Fitting a nanobody to the surface of a DUF3293 protein

A surface that mixes oily side chains with acids and small polar groups poses a chemical problem: a binder must cover the oily parts without stripping the polar ones of water and leaving them unpaired. The target here, a DUF3293 domain-containing protein from an Actinomycetes bacterium, presented such a mixture on its loops and a neighbouring helix. Nothing was measured experimentally, and every structure and binding outcome below is a prediction.

Target sequence: MQPEEISAELLAMYGETVVEIFLDGETLSYQELHAIWKCDFYMITAANPYSQLLTDEENKARNQSLHVELSNISELILPAIGRDQSSDWSEHGWVLPSRDPSPLIDLARKFQQNAIFKFSEGGKQVISCL

Starting nanobody: QVQLQESGGGLVQAGGSLRLSCAASGHTKSIAYVGWFRQAPGKEREFVGAIVTKPGYTSYADSVKDRFTISRDNAKNTVYLEMNNLKPEDTAVYYCAATRSSGADVRDPNDFEYWGQGTQVTVSS

The predicted pose of the binder on its target:
Amino acid sequence: MQPEEISAELLAMYGETVVEIFLDGETLSYQELHAIWKCDFYMITAANPYSQLLTDEENKARNQSLHVELSNISELILPAIGRDQSSDWSEHGWVLPSRDPSPLIDLARKFQQNAIFKFSEGGKQVISCL
Amino acid sequence: QVQLQESGGGLVQAGGSLRLSCAASGHTKSIAYVGWFRQAPGKEREFVGAIVTKPGYTSYADSVKDRFTISRDNAKNTVYLEMNNLKPEDTAVYYCAATRSSGADVRDPNDFEYWGQGTQVTVSS
Repeated sequence: MQPEEISAELLAMYGETVVEIFLDGETLSYQELHAIWKCDFYMITAANPYSQLLTDEENKARNQSLHVELSNISELILPAIGRDQSSDWSEHGWVLPSRDPSPLIDLARKFQQNAIFKFSEGGKQVISCL
Repeated sequence: QVQLQESGGGLVQAGGSLRLSCAASGHTKSIAYVGWFRQAPGKEREFVGAIVTKPGYTSYADSVKDRFTISRDNAKNTVYLEMNNLKPEDTAVYYCAATRSSGADVRDPNDFEYWGQGTQVTVSS
């Protein structure tokens, strides 16, 4: 059911993931968004629960359900895509500001996700939700 | 220009185990998914399971879930299908397939560009 830990291969992939954030028709890096928001923010997805590959339609429905839940936490939610740099792999998700990752970790667990990303002035951090 | 070769098929008693290999050669770096399909006589080719090349996520048909496991050996460009608790209904020719398309539906054999020749698995009762 729930994995005991994130595999070394998956952790390496998370570290190499580039996040594209969509704001007002523009594609931003997390550095560019940080310059605008000037606060910590997070990326969270509902796609591919516990590393099980789902169809695009299934993942879209899951991400729509996640968005409803995130709306209770923030009015500021941007669509985002996490992309692997060495392949065409990508996953859709959401970016939102937060002072506290705990509600996001709880939601990630509800949607059976291994991790979320935190973005701060110091860069991207992978936060285990397992 | 990818070539796939299955191996490891054979005859096994019900309840037994077997590991199939799919060795890939050629321009393998562009492969997004590797899938396993099977075809019994008189039936259509059916999805068994798949793995995304990176980050290694897997998907399985309900009929084989919890009995079959797909893994990859990065050093050998080889994908494996470990089959446990085999049943007579698992008897089929097993094919590995690959596609470059990250948008492919891995359950649909028509979305796969490259196919191996197949290896026979026969499960006796």

Residues are numbered sequentially along each chain, without an antibody numbering scheme. Every mutation was in one of the nanobody's binding loops, CDR1, CDR2 or CDR3. Each mutant was made from, and compared with, the best design so far, called the template.

The first mutant combined tyrosine 57 to threonine with serine 59 to isoleucine, both in CDR2. Tyr57 had rested against the target's Asn48, Ser51, Leu53 and Trp89, and Ser59 against its Leu53. With both mutations applied, binding was predicted to weaken. No reliable bound arrangement emerged, and the pairing concealed which mutation was responsible.

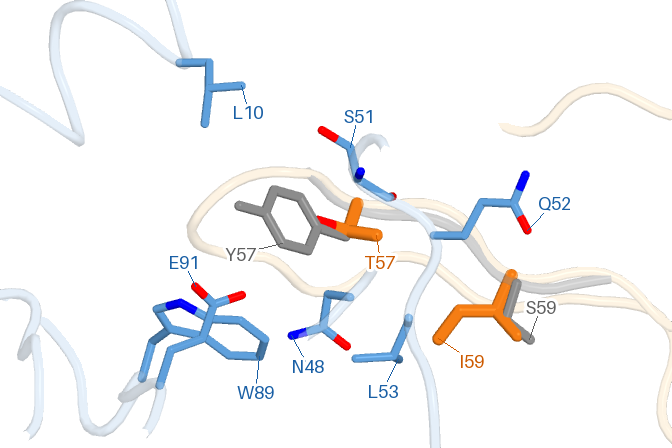
Tyrosine 57 to threonine and serine 59 to isoleucine, laid onto the template's pose near target Leu53 and Trp89, with old side chains gray, new ones orange and target residues blue. Throughout, dashed lines are the polar contacts of just the one model drawn; the description keeps to bonds found in a majority of the models.

Tyrosine 57 to threonine was then made alone, removing the same broad ring from that patch. The prediction was a worse binder, again without a dependable pose. This mutation was therefore enough to do harm, probably because threonine is too short to span the surface that tyrosine covered.

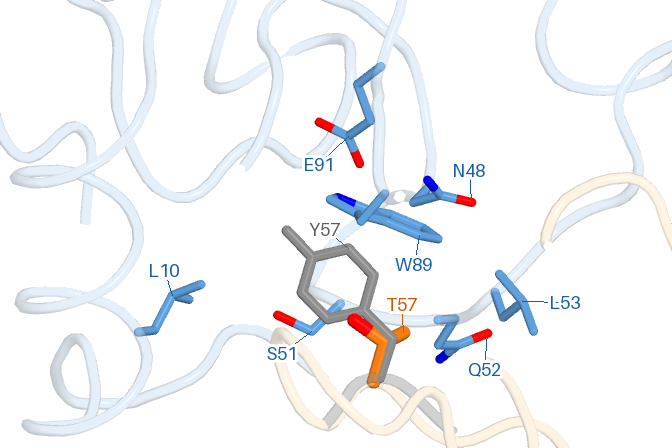
Tyrosine 57 to threonine, laid onto the template's pose beside target Asn48, Ser51, Leu53 and Trp89.

Lysine 54 to tyrosine altered a CDR2 residue that formed salt bridges with the target's Glu16 and Asp84 and a hydrogen bond with its Ser86. Predicted affinity was compromised. The mutant could not be placed with confidence, but a neutral ring plausibly made a poor substitute for a flexible positive charge between acids.

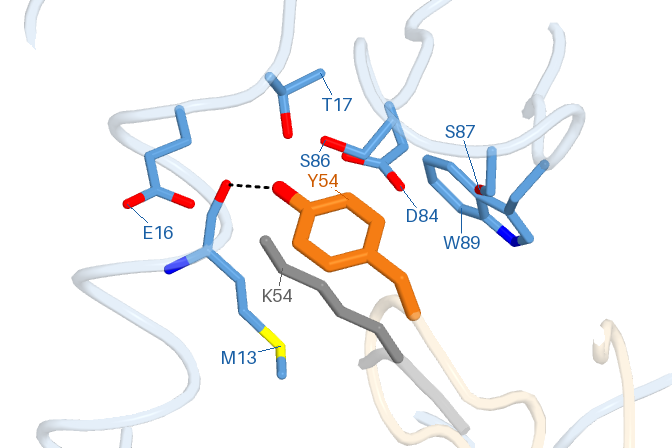
Lysine 54 to tyrosine, with target Glu16, Asp84 and Ser86.

Serine 102 to glycine, in CDR3, removed a side chain that only grazed the target's Asp88. The mutant was predicted to be strongly affinity-enhancing and became the template. The Gly102 backbone hydrogen-bonded to Asp88, the nanobody's Tyr33 gained packing and a hydrogen bond with target Trp89, and its Tyr57 bonded to target Tyr14. Lys54, meanwhile, lost its Asp84 salt bridge and Ser86 hydrogen bond. Glycine tolerates backbone angles that other residues resist, which may have let the loop settle closer.

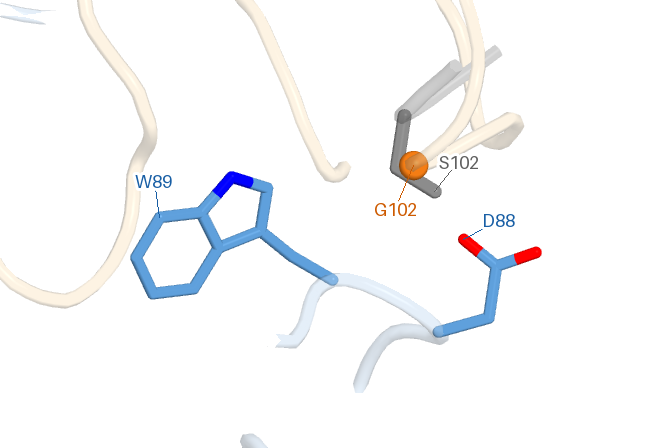
Serine 102 to glycine, with target Asp88 and Trp89.

Tyrosine 33 to histidine changed the CDR1 residue that now lay against the target's Leu53 and Trp89 and hydrogen-bonded to the latter. Against the target, this made for a far worse predicted binder, with no trustworthy pose. Histidine is aromatic too, but its smaller, more polar ring probably covered these hydrophobic neighbours poorly.

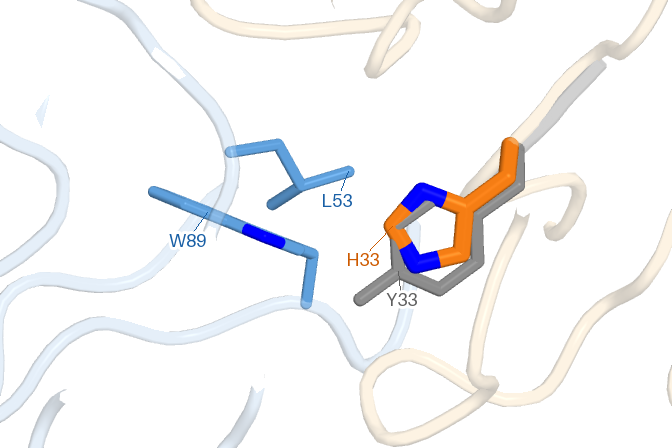
Tyrosine 33 to histidine, with target Leu53 and Trp89.

Proline 55 to methionine came with serine 59 to threonine, both in CDR2. Pro55 had touched the target's Met13 and Trp89, and Ser59 its Leu53. Binding was expected to strengthen, and both mutations entered the template. Met55 kept proline's partners and also reached Tyr14, while Thr59 stayed on Leu53. Elsewhere, the nanobody's Val52 met Leu53, its Lys29 backbone bonded to Ser86, and its framework Arg72 formed a salt bridge with Glu9. A long, pliable side chain plausibly suited the hydrophobic helix face, though the credit belonged to the pair.

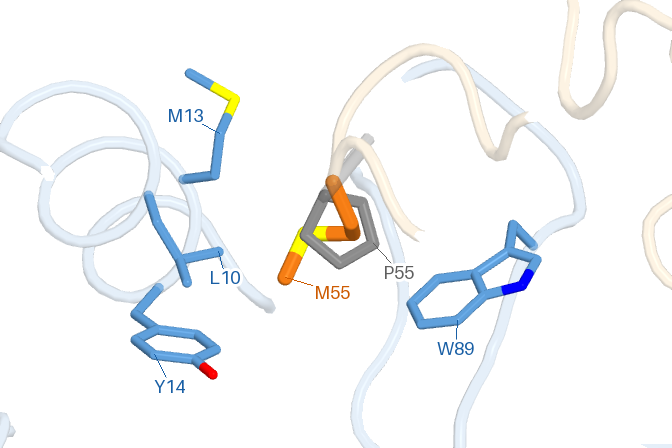
Proline 55 to methionine, with target Leu10, Met13, Tyr14 and Trp89.

Lysine 29 to leucine replaced a CDR1 residue whose backbone hydrogen-bonded to the target's Ser86. Essentially no change in binding was predicted, and the template stood. Leu29 merely brushed Ser86 and Ser87, suggesting that neither the hydrogen bond nor the lysine's charge had contributed much.

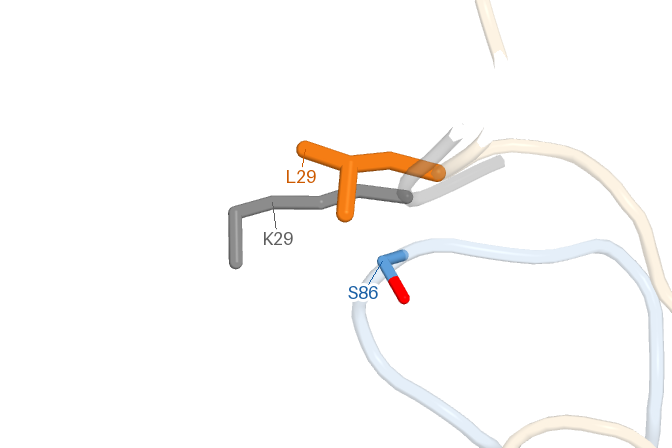
Lysine 29 to leucine, with target Ser86.

Tyrosine 33 to methionine was paired with arginine 100 to alanine in CDR3. Tyr33 had lain on the target's Leu53 and Trp89, whereas Arg100 scarcely reached its Asp88. Modelled affinity fell. Met33 made only faint contact with the tyrosine's partners, Ala100 remained marginal, and the nanobody's Lys29 lost its backbone bond. Losing the ring was the likelier cause, consistent with the histidine result, but removing a positive charge near Asp88 could also have mattered.

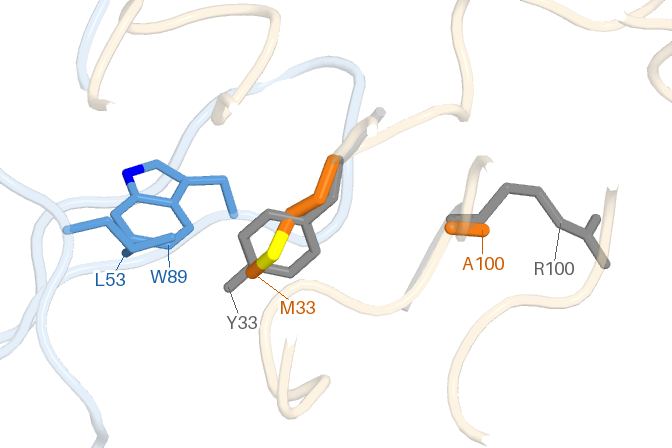
Tyrosine 33 to methionine and arginine 100 to alanine, with target Leu53 and Trp89.

Alanine 32 to phenylalanine enlarged a CDR1 residue that had only skimmed the target's Ser87 and Trp89. The mutant was classed as strongly affinity-reducing in the prediction. Phe32 did press against Ser87, Asp88 and Trp89, and new contacts appeared along CDR2. However, the nanobody's Tyr33 lost its packing on Trp89, its Met55 left Tyr14, and the Lys29 backbone bond disappeared. The large ring apparently made room for itself at the expense of more useful contacts.

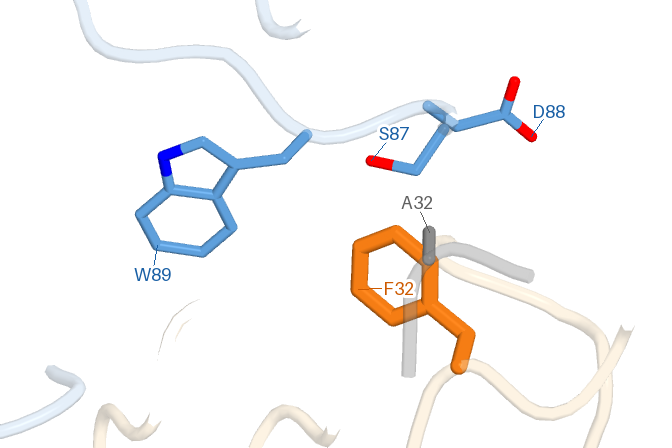
Alanine 32 to phenylalanine, with target Ser87, Asp88 and Trp89.

Isoleucine 31 to leucine, in CDR1, accompanied tyrosine 57 to histidine. Ile31 had hardly touched the target's Ser87, while Tyr57 covered its Asn48, Ser51, Leu53 and Trp89. Together they made for a far worse predicted binder. Leu31 stayed peripheral, His57 kept the tyrosine's partners and added a hydrogen bond to Glu91, and framework Asn74 bonded to target Glu9. These contacts did not explain the decline, and neither mutation was tested alone.

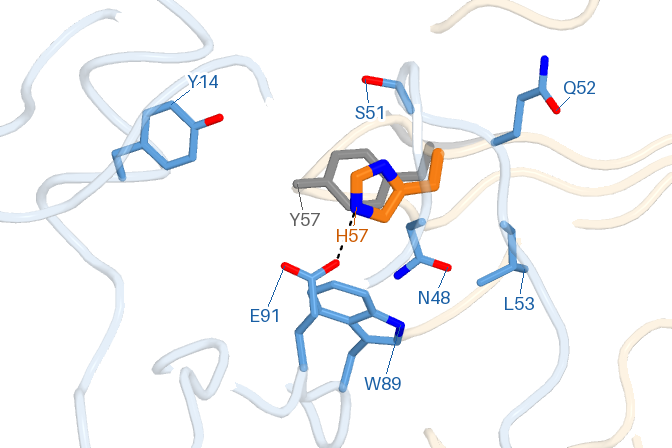
Tyrosine 57 to histidine, with target Asn48, Ser51, Leu53, Trp89 and Glu91.

Valine 52 to tyrosine changed a CDR2 residue nestled against the target's Leu53 and Trp89. With this mutation, binding was expected to weaken. Tyr52 kept Trp89 and hydrogen-bonded to Asp84 but gave up Leu53. The nanobody's Lys54 regained Ser86, while its Met55 lost Trp89 and picked up Leu10. The extra bulk probably disturbed the packing around the tryptophan more than the hydrogen bonds could repay.

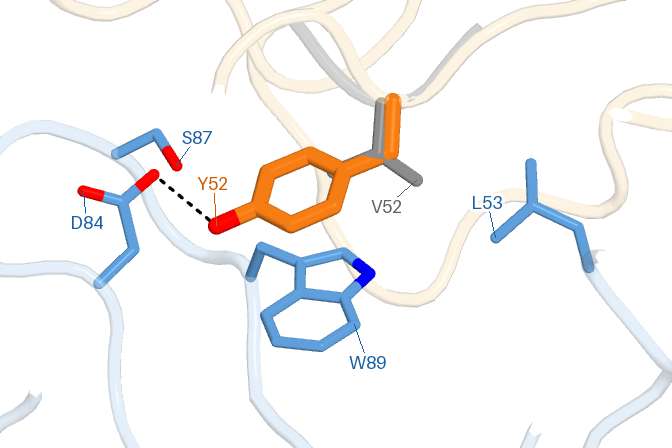
Valine 52 to tyrosine, with target Leu53, Asp84 and Trp89.

Alanine 32 to arginine returned to the small residue at the edge of the target's Ser87 and Trp89. The computed result was a far worse binder, lacking any convincing pose. Although target Asp88 offered an opposite charge nearby, arginine, like phenylalanine, was probably too large for the space.

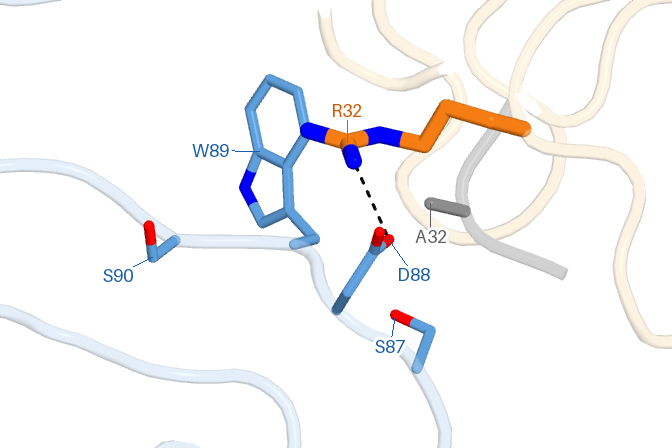
Alanine 32 to arginine, with target Ser87, Asp88 and Trp89.

Serine 30 to asparagine was combined with alanine 32 to valine in CDR1. Ser30 had lightly touched the target's Ser86 and Ser87, and Ala32 its Ser87 and Trp89. Predicted affinity improved, and this mutant became the template. Asn30 remained at the margin, while Val32 settled against Asp88 and Trp89. The nanobody's Lys54 regained its Ser86 hydrogen bond but loosened its packing on Asp84, and Lys29 lost its backbone bond. Valine plausibly filled a gap that larger residues overfilled, although a contribution from Asn30 could not be excluded.

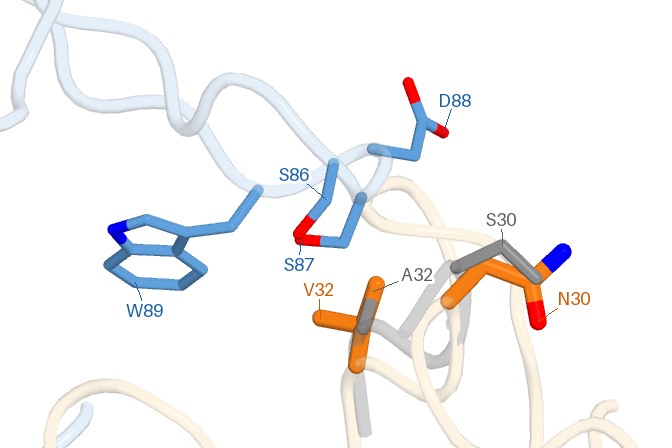
Alanine 32 to valine and serine 30 to asparagine, with target Ser86, Ser87, Asp88 and Trp89.

Methionine 55 to valine shortened the side chain lying across the target's Met13, Tyr14 and Trp89. The mutant was predicted to be affinity-reducing. Val55 held Trp89 and touched Leu10 but lost Met13 and Tyr14, while the nanobody's Lys54 moved back against Asp84. With Thr59 unchanged, this comparison suggested that methionine's reach mattered, beyond simply being hydrophobic.

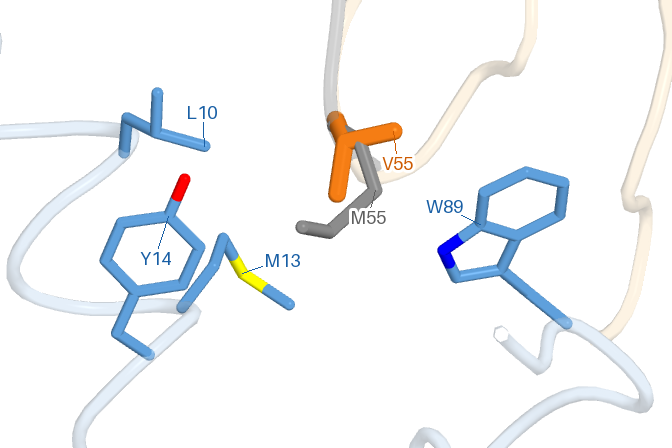
Methionine 55 to valine, with target Leu10, Met13, Tyr14 and Trp89.

Valine 52 to isoleucine was joined by glycine 102 to histidine. Val52 had contacted the target's Leu53 and Trp89, and the Gly102 backbone had bonded to its Asp88. The pair made for a far worse predicted binder, with no credible pose. Restoring a side chain at 102 may have undone glycine's benefit, but isoleucine could also have crowded position 52.

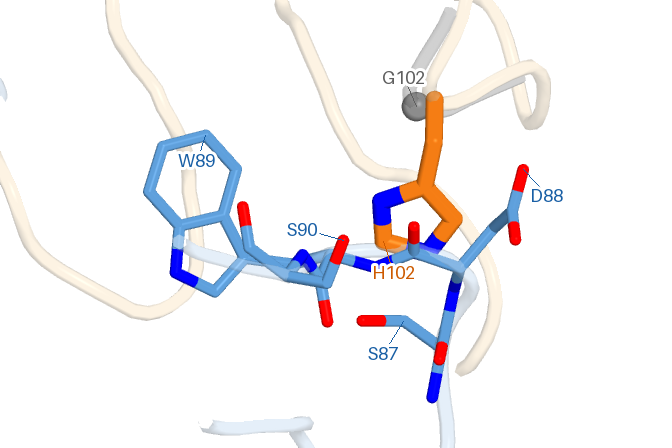
Glycine 102 to histidine, laid onto the template's pose beside target Ser87, Asp88, Trp89 and Ser90.

The best design overall carried serine 30 to asparagine, alanine 32 to valine, proline 55 to methionine, serine 59 to threonine and serine 102 to glycine. It was predicted to bind far better than the starting nanobody, through a confidently modelled interface.

Final nanobody: QVQLQESGGGLVQAGGSLRLSCAASGHTKNIVYVGWFRQAPGKEREFVGAIVTKMGYTTYADSVKDRFTISRDNAKNTVYLEMNNLKPEDTAVYYCAATRSGGADVRDPNDFEYWGQGTQVTVSS

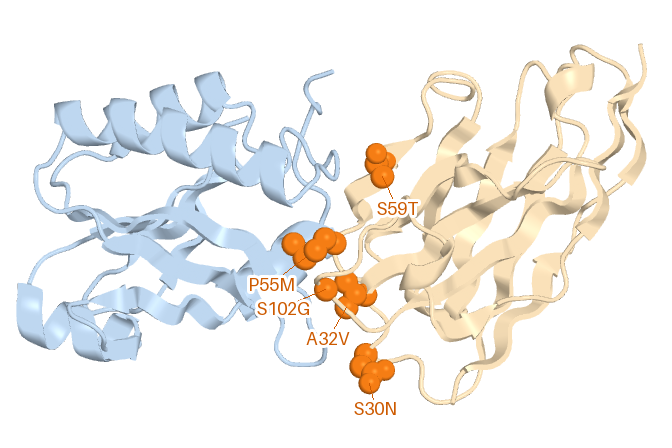
The whole final complex, with the target pale blue, the nanobody pale orange and side chains that differ from the start as orange spheres.

On this target, the predictions favored close hydrophobic packing around Trp89 and Leu53. The nanobody supplied it with tyrosines at 33 and 57, compact valines at 32 and 52, and a methionine at 55 long enough to reach the target's Met13 and Tyr14. Its Thr59 and Val106 added cover on Leu53, and its Thr58 paired backbone to backbone with the target's Ser51 and Leu53.

Around that core, the predictions favored a positive lysine at nanobody position 54, facing the target's Asp84 and Ser86, and a glycine at 102, bonding through its backbone to Asp88. Framework Arg72 and Asn74 engaged the target's Glu9, though neither was varied. The changes to avoid were bulky residues at 32 or 52, smaller replacements for either tyrosine, a short side chain at 55 and loss of the lysine at 54. Extra hydrogen bonds alone did not ensure better predicted binding, particularly when packing on Trp89 was lost in exchange.